The target is an N-acetyltransferase domain-containing protein from Secundilactobacillus. Enzymes of this family typically move an acetyl group from acetyl-coenzyme A onto an amine.

Target sequence: MEGVKLIIRNDQLTEADYNQIADIWLADNLKSHQFIEASYWQEHLETAVAAFPKANLYVEKTDGQVRGFLGMTGDAIEGLFVAQTDQRQGVGQALMEAAKAEHDVLTLQVYWKNHAALKFYLAQEFKVDDDHVEEATKQAVYDMVWRKNKDNLHGFDA

The site is a mixed surface. One side is helical, with His115, Ala116, Leu118, Lys119 and Leu122, and just before it come Trp112 and Lys113 in a loop. Next to this lies a strand region running from Lys127 and Val128 into three acids, Asp129, Asp130 and Asp131, with Tyr142 on another strand. Further out are Lys31 and a loop containing Arg88 and Gly90. A binder therefore meets greasy and aromatic patches, several positive charges and a short acidic stretch.

The binder is a 64-residue minibinder with three helices.

Starting design: MTFSELMKLYSAEELSDLFKEHTDAFFEANGLGGDPDADLTPEQNAELDREVEAFFRYLYELRR

Predicted complex (target, then binder):
């Protein structure tokens, strides 16, 4: 059925899915991080690919195509990536909602120069907690945190 | 001006709040308000970057 969206996890991914994930990872990093040499991302692709099966993945597929993925280690989001042809369709929101449903705390790091990503995470109710400089790239990085607001359960009008 | 210099003048929470307020106005002006997944064109991304860098420089000069 056209337009059916599914959030699937590691045990439901095929080799073809992992190949699409690698393509999305590279394309998104090259587009979003133009202030870093393209060679940096190309040189780190093999390491990233090796890490994908070890990470906790949330993957959005529509009609057999991977549209985006969110990779986690514990409570830390390692990255959130959306296929360039599928941006504006709520894929990032859906992936974030899936992670929030299973976690009381989420953390991430975002380059301060990636203003679109920073805007997205602030809209997802993340707050900047700290900052540091990444030695390998010399880029300033925000450390961001989201905490589930459990008081909303008491605010329901039944 | 470096981001580290700016963080000596503003807390992380202050900067994130000011960044959000400023960029909300940019998104509104470009018809992108209320859509957290909005996909910016390359030209819109470049304009956002210029707006943010100019805004951060203004904030730096305000307290330097």
């Amino acid at each position: 059925m056209e337009g059916v969206k599914l959030i699937i996890r590691n045990d439901q991914l095929t080799e073809a899915d992992y190949n699409q994930i690698a393509d999305i990872w590279l394309a998104d990093n090259l587009k979003s991080h133009q202030f870093i040499e393209a060679s940096y991302w190309q040189e780190h692709l093999e390491t990233a690919v090796a890490a994908f099966p070890k990470a906790n993945l949330y993957v959005e597929k529509t009609d057999g195509q991977v549209r985006g993925f969110l990779g986690m280690t514990g409570d830390a989001i390692e990255g959130l990536f959306v296929a360039q042809t599928d941006q504006r369709q709520g894929v990032g929101q859906a992936l974030m909602e899936a992670a929030k449903a299973e976690h009381d705390v989420l953390t991430l790091q975002v380059y301060w120069k990636n203003h679109a990503a920073l805007k997205f995470y602030l809209a997802q109710e993340f707050k900047v907690d700290d900052d540091h400089v990444e030695e390998a790239t010399k880029q300033a990085v925000y450390d961001m945190v989201w905490r589930k607001n459990k008081d909303n359960l008491h605010g329901f009008d039944a | 001006m470096t981001f580290s210099e700016l963080m000596k003048l503003y807390s992380a929470e202050e900067l994130s709040d000011l960044f959000k307020e400023h960029t909300d106005a940019f998104f509104e002006a470009n018809g992108l308000g209320g859509d957290p997944d909005a996909d910016l064109t390359p030209e819109q991304n470049a304009e956002l970057d210029r707006e943010v860098e100019a805004f951060f420089r203004y904030l730096y000069e305000l307290r330097r």

In the starting model, helix 1 of the binder placed Phe3 against the target's Trp112, Asp131, Ala140 and Tyr142. Helix 2 set Phe19 on His115, Leu118, Lys119 and Leu122, and Phe27 on Lys119. In the loop before helix 3, Asp39 formed a salt bridge with Lys31. On helix 3, Leu48, Asp49 and Val52 met His115, while Phe56 met Trp112.

Every structure and every binding effect described here was calculated; none was measured in a laboratory. Each step was compared with the reference, meaning the best design so far, and the starting design was the first reference.

The first step joined three mutations, Ser16Thr/Phe27Arg/Phe56His, and gave a far poorer predicted binder than the reference, which stayed in place. In the reference, the binder's Ser16 touched the target's Val128, Phe27 lay on Lys119 and Phe56 on Trp112. The variant could not be placed reliably on the target, so its new contacts are unknown. Arg27 would bring a positive charge towards the positive Lys119, which may have hurt, but the three effects cannot be separated.

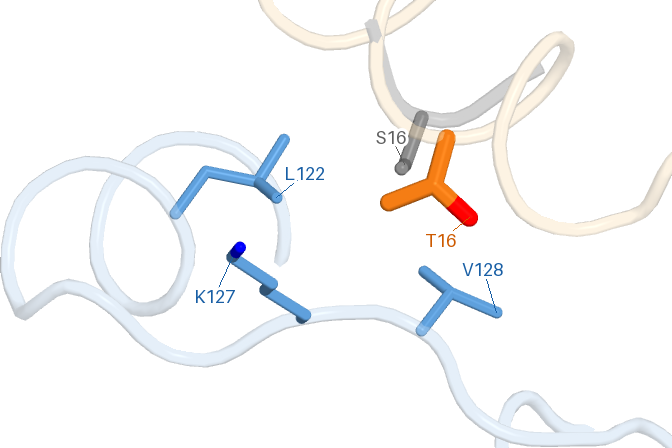
Ser16Thr on the binder near the target's Leu122, Lys127 and Val128, with the old side chain gray, the new one orange and the target's residues blue; the variant is laid onto the earlier design's pose. Dashes in these pictures mark polar contacts in a single prediction; some don't hold up in repeat predictions, and the text doesn't count them.

The next step was Phe3Leu/Phe19Leu/Asp39Leu. It was a far better predicted binder and became the new reference. The whole pose shifted. Leu3 now packed against the target's Val128, Asp130, Asp131 and Tyr142, and its backbone hydrogen-bonded to Asp131. Neighboring Ser4 gained hydrogen bonds to Asp130 and Asp131. Leu19 had only slight contact with Leu122 and Val128, and Leu39 gave up the salt bridge with Lys31 but still lay against that lysine. The new bonds along the acidic strand may account for part of the gain; how much each mutation contributed is unknown.

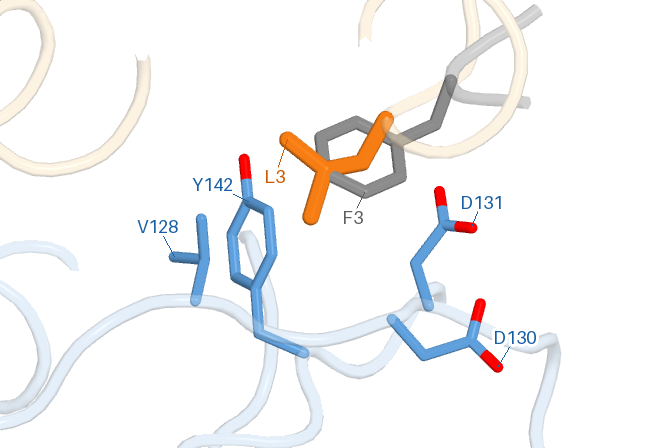
Phe3Leu on the binder with the target's Val128, Asp130, Asp131 and Tyr142, the old binder laid onto the new pose.

Leu19Asn/Phe27His/Asp49Thr came next and was a far poorer predicted binder, so the reference did not change. Before the step, the binder's Leu19 lightly touched the target's Leu122 and Val128, Phe27 packed on Ala116 and Lys119, and Asp49 packed on Lys113 and hydrogen-bonded to His115. Again the model gave no dependable placement for the variant. Two greasy side chains had become more polar at once, which could have weakened the helix 2 contact, though the step does not show which mutation mattered most.

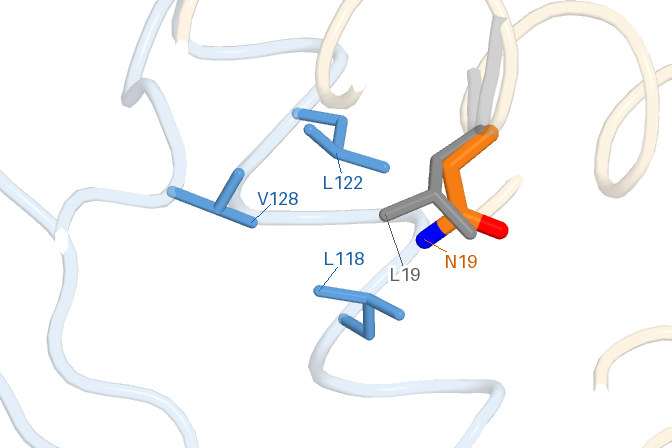
Leu19Asn on the binder near the target's Leu118, Leu122 and Val128, the variant laid onto the earlier design's pose.

With Leu48Met, a single mutation on helix 3, the design was a better predicted binder and became the reference. Met48 packed on the target's His115 just as Leu48 had. The differences were in its neighbors: Asp49 added packing on Trp112 and a backbone hydrogen bond to His115, and Glu53 reached Trp112, while Phe56 let go of it. Methionine is longer and more flexible than leucine, which may have helped these neighbors settle.

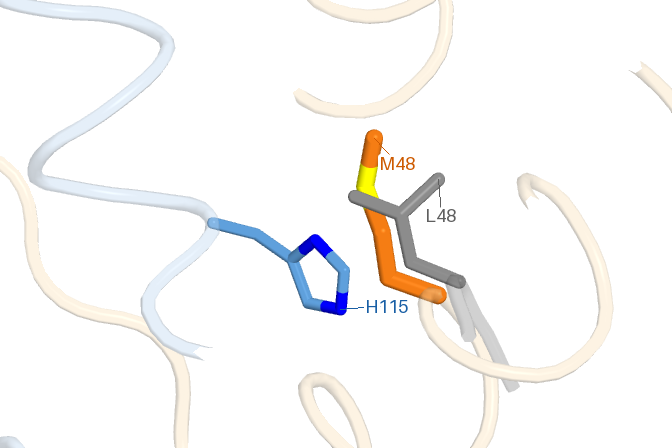
Leu48Met on the binder beside the target's His115.

Ala12Ile, on helix 2, was about as good a predicted binder as the reference, and it was not carried forward. Ala12 had touched the target's Val128 only lightly; the larger Ile12 packed on Asp129 instead. Binder residues Leu19 and Leu40 also picked up contacts, with Leu118 and Tyr142 and with His115 respectively. A greasy side chain gains little from an acid, which may be why the extra bulk made no difference.

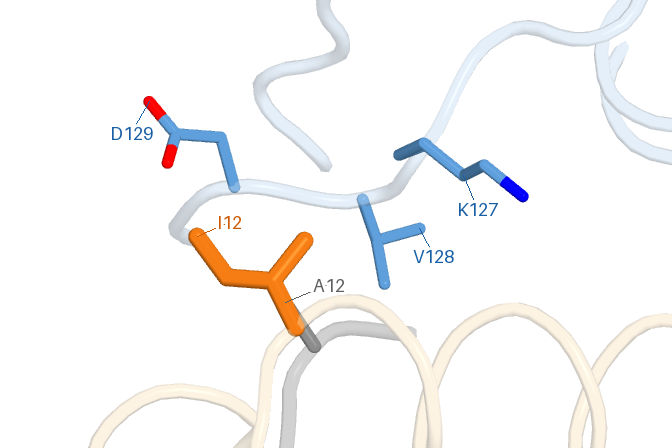
Ala12Ile on the binder with the target's Lys127, Val128 and Asp129.

The step Leu3Gln/Asp24Glu/Phe56Trp produced a poorer predicted binder, and the reference stayed. Gln3 kept all of Leu3's contacts, including the backbone hydrogen bond to the target's Asp131. Trp56 kept Tyr142, hydrogen-bonded to it and added Trp112. On the other side of the ledger, Glu24 lost Asp24's salt bridge with Lys119, and Ser4 lost its hydrogen bonds to Asp131. Those lost polar contacts may outweigh what Trp56 gained, but the mutations were not tested apart.

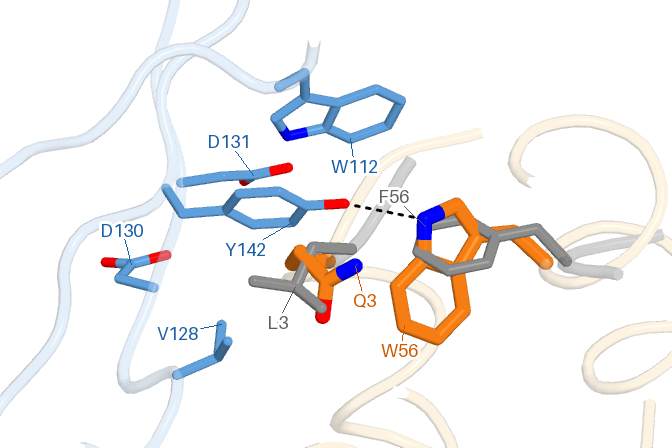
Leu3Gln and Phe56Trp on the binder with the target's Trp112, Val128, Asp130, Asp131 and Tyr142.

Asp35Gln, in the loop between helices 2 and 3, left the design an equally good predicted binder, and the reference was kept. Asp35 had paired its negative charge with the target's Arg88; the uncharged Gln35 made no lasting contact. Some packing around Trp112 and Tyr142 was also rearranged. This charge pair seems to have added little to predicted binding.

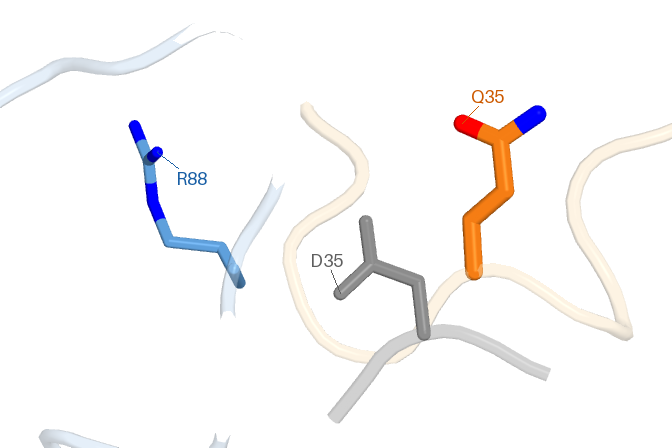
Asp35Gln on the binder near the target's Arg88.

Thr23Asp, on helix 2, was a poorer predicted binder than the reference and was dropped. Thr23 had packed on the target's Lys119. An acid might be expected to pair with that lysine, yet Asp23 made no such contact in the model and only brushed Leu118 and Leu122. A charged group beside leucines is a poor match, which may explain the loss. The salt bridge between the binder's Glu13 and the target's Lys127 also disappeared.

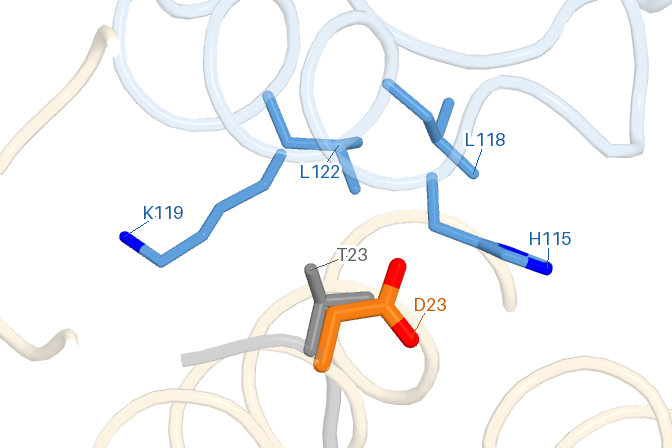
Thr23Asp on the binder with the target's His115, Leu118, Lys119 and Leu122.

Glu53Asp, on helix 3, made no real difference to predicted binding, and the reference carried on. Glu53 had packed on the target's Trp112, and the shorter Asp53 scarcely reached it. The Glu13 salt bridge with Lys127 vanished here too, without a visible penalty. Contact between this acid and the tryptophan therefore appears dispensable.

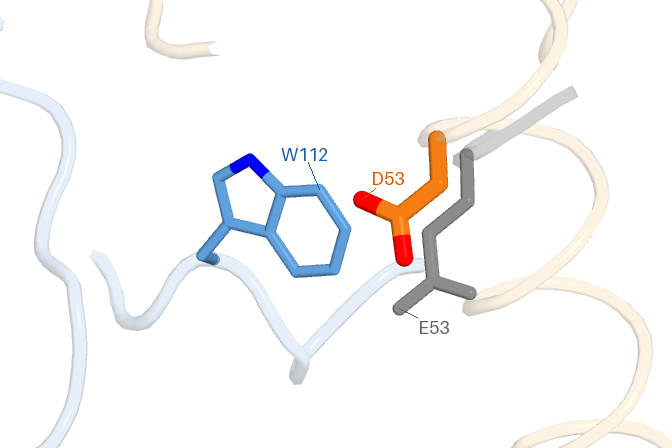
Glu53Asp on the binder beside the target's Trp112.

Leu19His, a single mutation in the middle of helix 2, was a far poorer predicted binder, and the reference stayed. On paper, the new residue touched more than the old one: His19 packed on the target's Trp112 and Leu118, where Leu19 had only light contact with Leu122 and Val128. But the backbone hydrogen bonds from Leu3 and Ser4 to Asp131 were lost, as was the one from Ser4's side chain. Histidine is more polar than leucine and may suit this greasy spot less well.

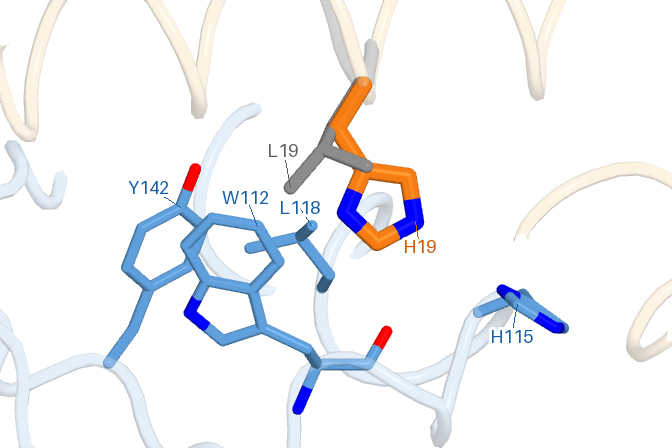
Leu19His on the binder with the target's Trp112, His115, Leu118 and Tyr142, the old binder laid onto the new pose.

Phe27Leu, further along the same helix, also gave a far poorer predicted binder and left the reference unchanged. Phe27 had packed on the target's His115, Ala116 and Lys119, whereas Leu27 kept only Lys119. Thr23 lost its contact with Lys119 as well. Leucine is greasy too, so the smaller size and missing aromatic ring are the likelier reasons for the drop.

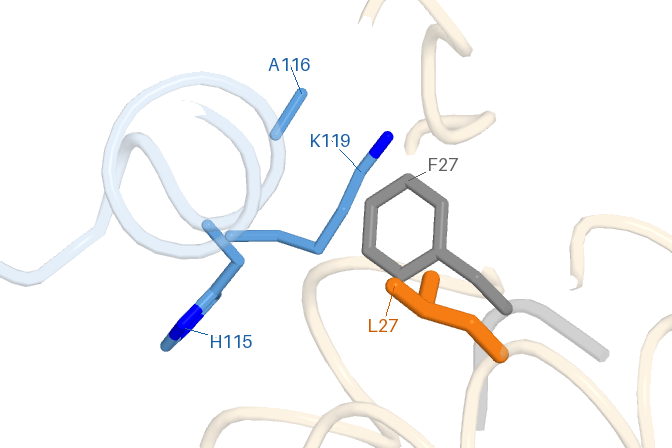
Phe27Leu on the binder with the target's His115, Ala116 and Lys119.

Asp49Tyr, on helix 3, was a far poorer predicted binder, so the reference held. Asp49 had packed on the target's Trp112 and Lys113 and made hydrogen bonds to His115 through both its side chain and its backbone. Tyr49 packed on all three residues but made neither hydrogen bond. The bulky ring seems to have cost more in lost bonding than it returned in packing.

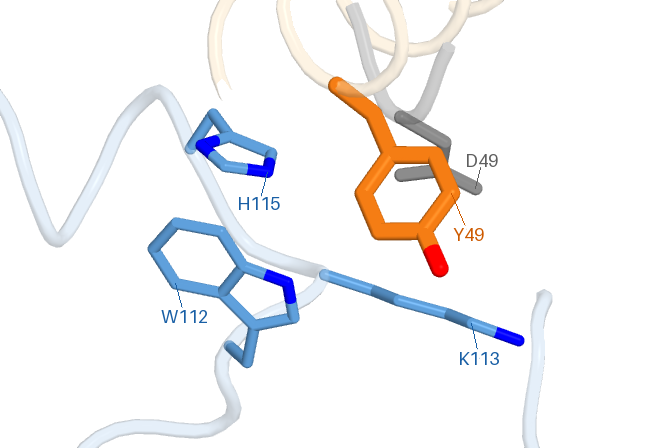
Asp49Tyr on the binder with the target's Trp112, Lys113 and His115.

Leu3Gly/Asp37Ser/Pro42Ala was a poorer predicted binder, and the reference remained. The pose shifted. Gly3 kept the backbone hydrogen bond to the target's Asp131 but lost all of Leu3's packing. In the loop, the side chain of Asp37 had bonded to the backbone of Gly90; that of Ser37 bonded to the backbone of Val82. Ala42 lost a faint touch on Gln34. With no side chain, Gly3 leaves the strand uncovered, a plausible cause, though the other two mutations may share in it.

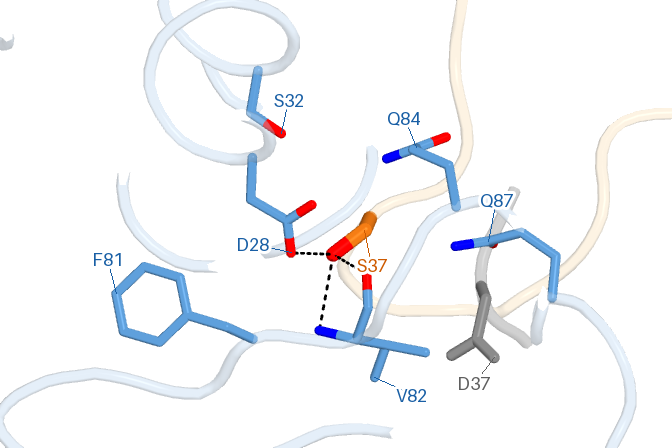
Asp37Ser on the binder with the target's Asp28, Ser32, Phe81, Val82, Gln84 and Gln87, the old binder laid onto the new pose.

Ala12Val/Glu13Val/Asp49Ala gave a far poorer predicted binder, and the reference was kept. Val12 packed on the target's Lys127, but Val13 could not replace Glu13's salt bridge with that same lysine. Ala49 only skimmed His115, and both of Asp49's hydrogen bonds were gone. Losing a charge pair and those bonds together fits the large drop, without showing how it divides.

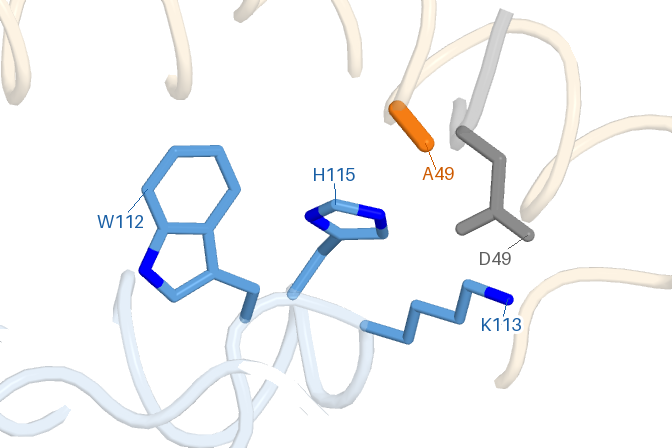
Asp49Ala on the binder with the target's Trp112, Lys113 and His115.

Asp49Ser was neither a better nor a poorer predicted binder than the reference, which stayed. Ser49 no longer packed on the target's Trp112 and Lys113, yet it preserved both hydrogen bonds to His115. Since serine carries no charge, the bonding seems to matter more here than the negative charge.

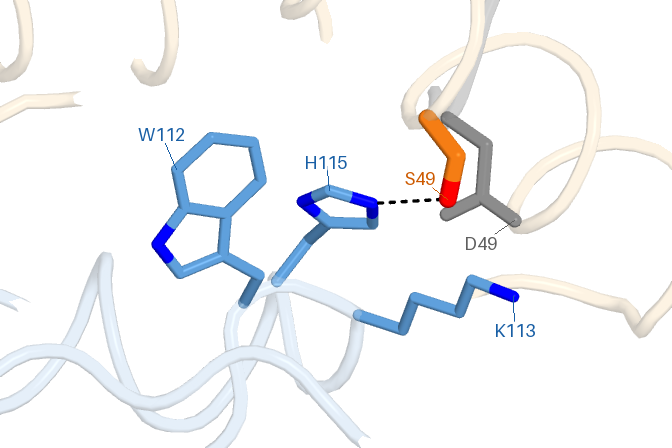
Asp49Ser on the binder with the target's Trp112, Lys113 and His115.

Leu3Phe, on helix 1, was a better predicted binder and became the reference. Phe3 kept Leu3's contacts with the target's Val128, Asp130, Asp131 and Tyr142, along with the backbone hydrogen bond to Asp131, and added Asp129. Ala12 and Ser16 also gained packing, on Asp129 and Val128, while Ser4 lost its hydrogen bond to Asp130. The larger aromatic side chain probably covers more of the strand. This restored the residue found in the starting design, but in a different pose.

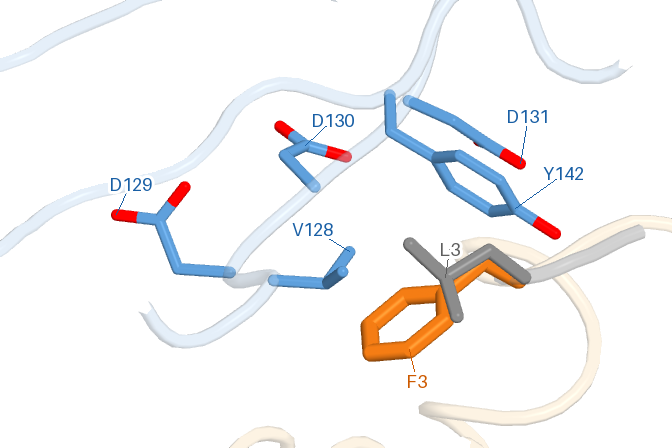
Leu3Phe on the binder with the target's Val128, Asp129, Asp130, Asp131 and Tyr142.

That design was the best of the run, and a far better predicted binder than the start. It differs from the start by Phe19Leu/Asp39Leu/Leu48Met.

Final design: MTFSELMKLYSAEELSDLLKEHTDAFFEANGLGGDPDALLTPEQNAEMDREVEAFFRYLYELRR

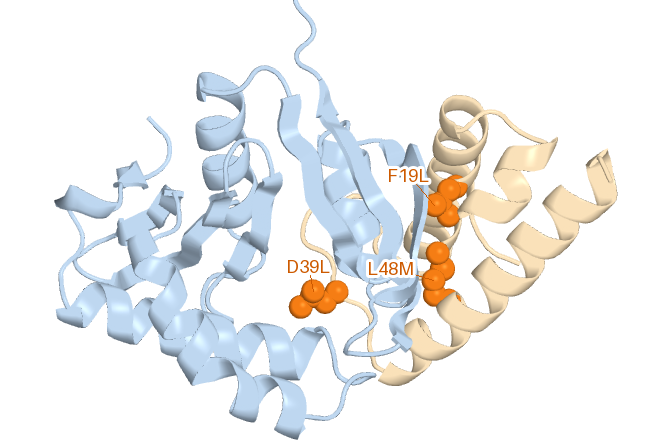
The whole final complex, with the target pale blue, the binder pale orange and the side chains that differ from the start shown as orange spheres.

What this target wants, as far as the predictions go, is a binder whose three helices each do a separate job. On helix 1, position 3 favors a large greasy side chain over Val128, the acidic strand and Tyr142. Phenylalanine was preferred to leucine in the final pose, and glutamine and glycine appeared only in poorer joined steps.

On helix 2, position 27 favors phenylalanine against His115, Ala116 and Lys119; even leucine was much poorer. Position 19 favors leucine over histidine, and asparagine fared badly in company. Threonine is favored over aspartate at position 23, so an acid near Lys119 is not automatically useful. Glu13 and Asp24 pair with Lys127 and Lys119, but neither was tested alone.

On helix 3, methionine is favored over leucine at position 48. Position 49 favors a small side chain that can hydrogen-bond to His115: aspartate and serine were equivalent, tyrosine was much poorer, and alanine and threonine appeared only in poor joined steps.

Some positions look tolerant: 12 accepted isoleucine, 35 glutamine and 53 aspartate. The value of Leu39 against Lys31 remains unsettled, because it arrived with two other mutations. The predictions advise against polar replacements at positions 19 and 27, bulk at 49 that costs the His115 bonds, and judging a mutation by its number of contacts alone.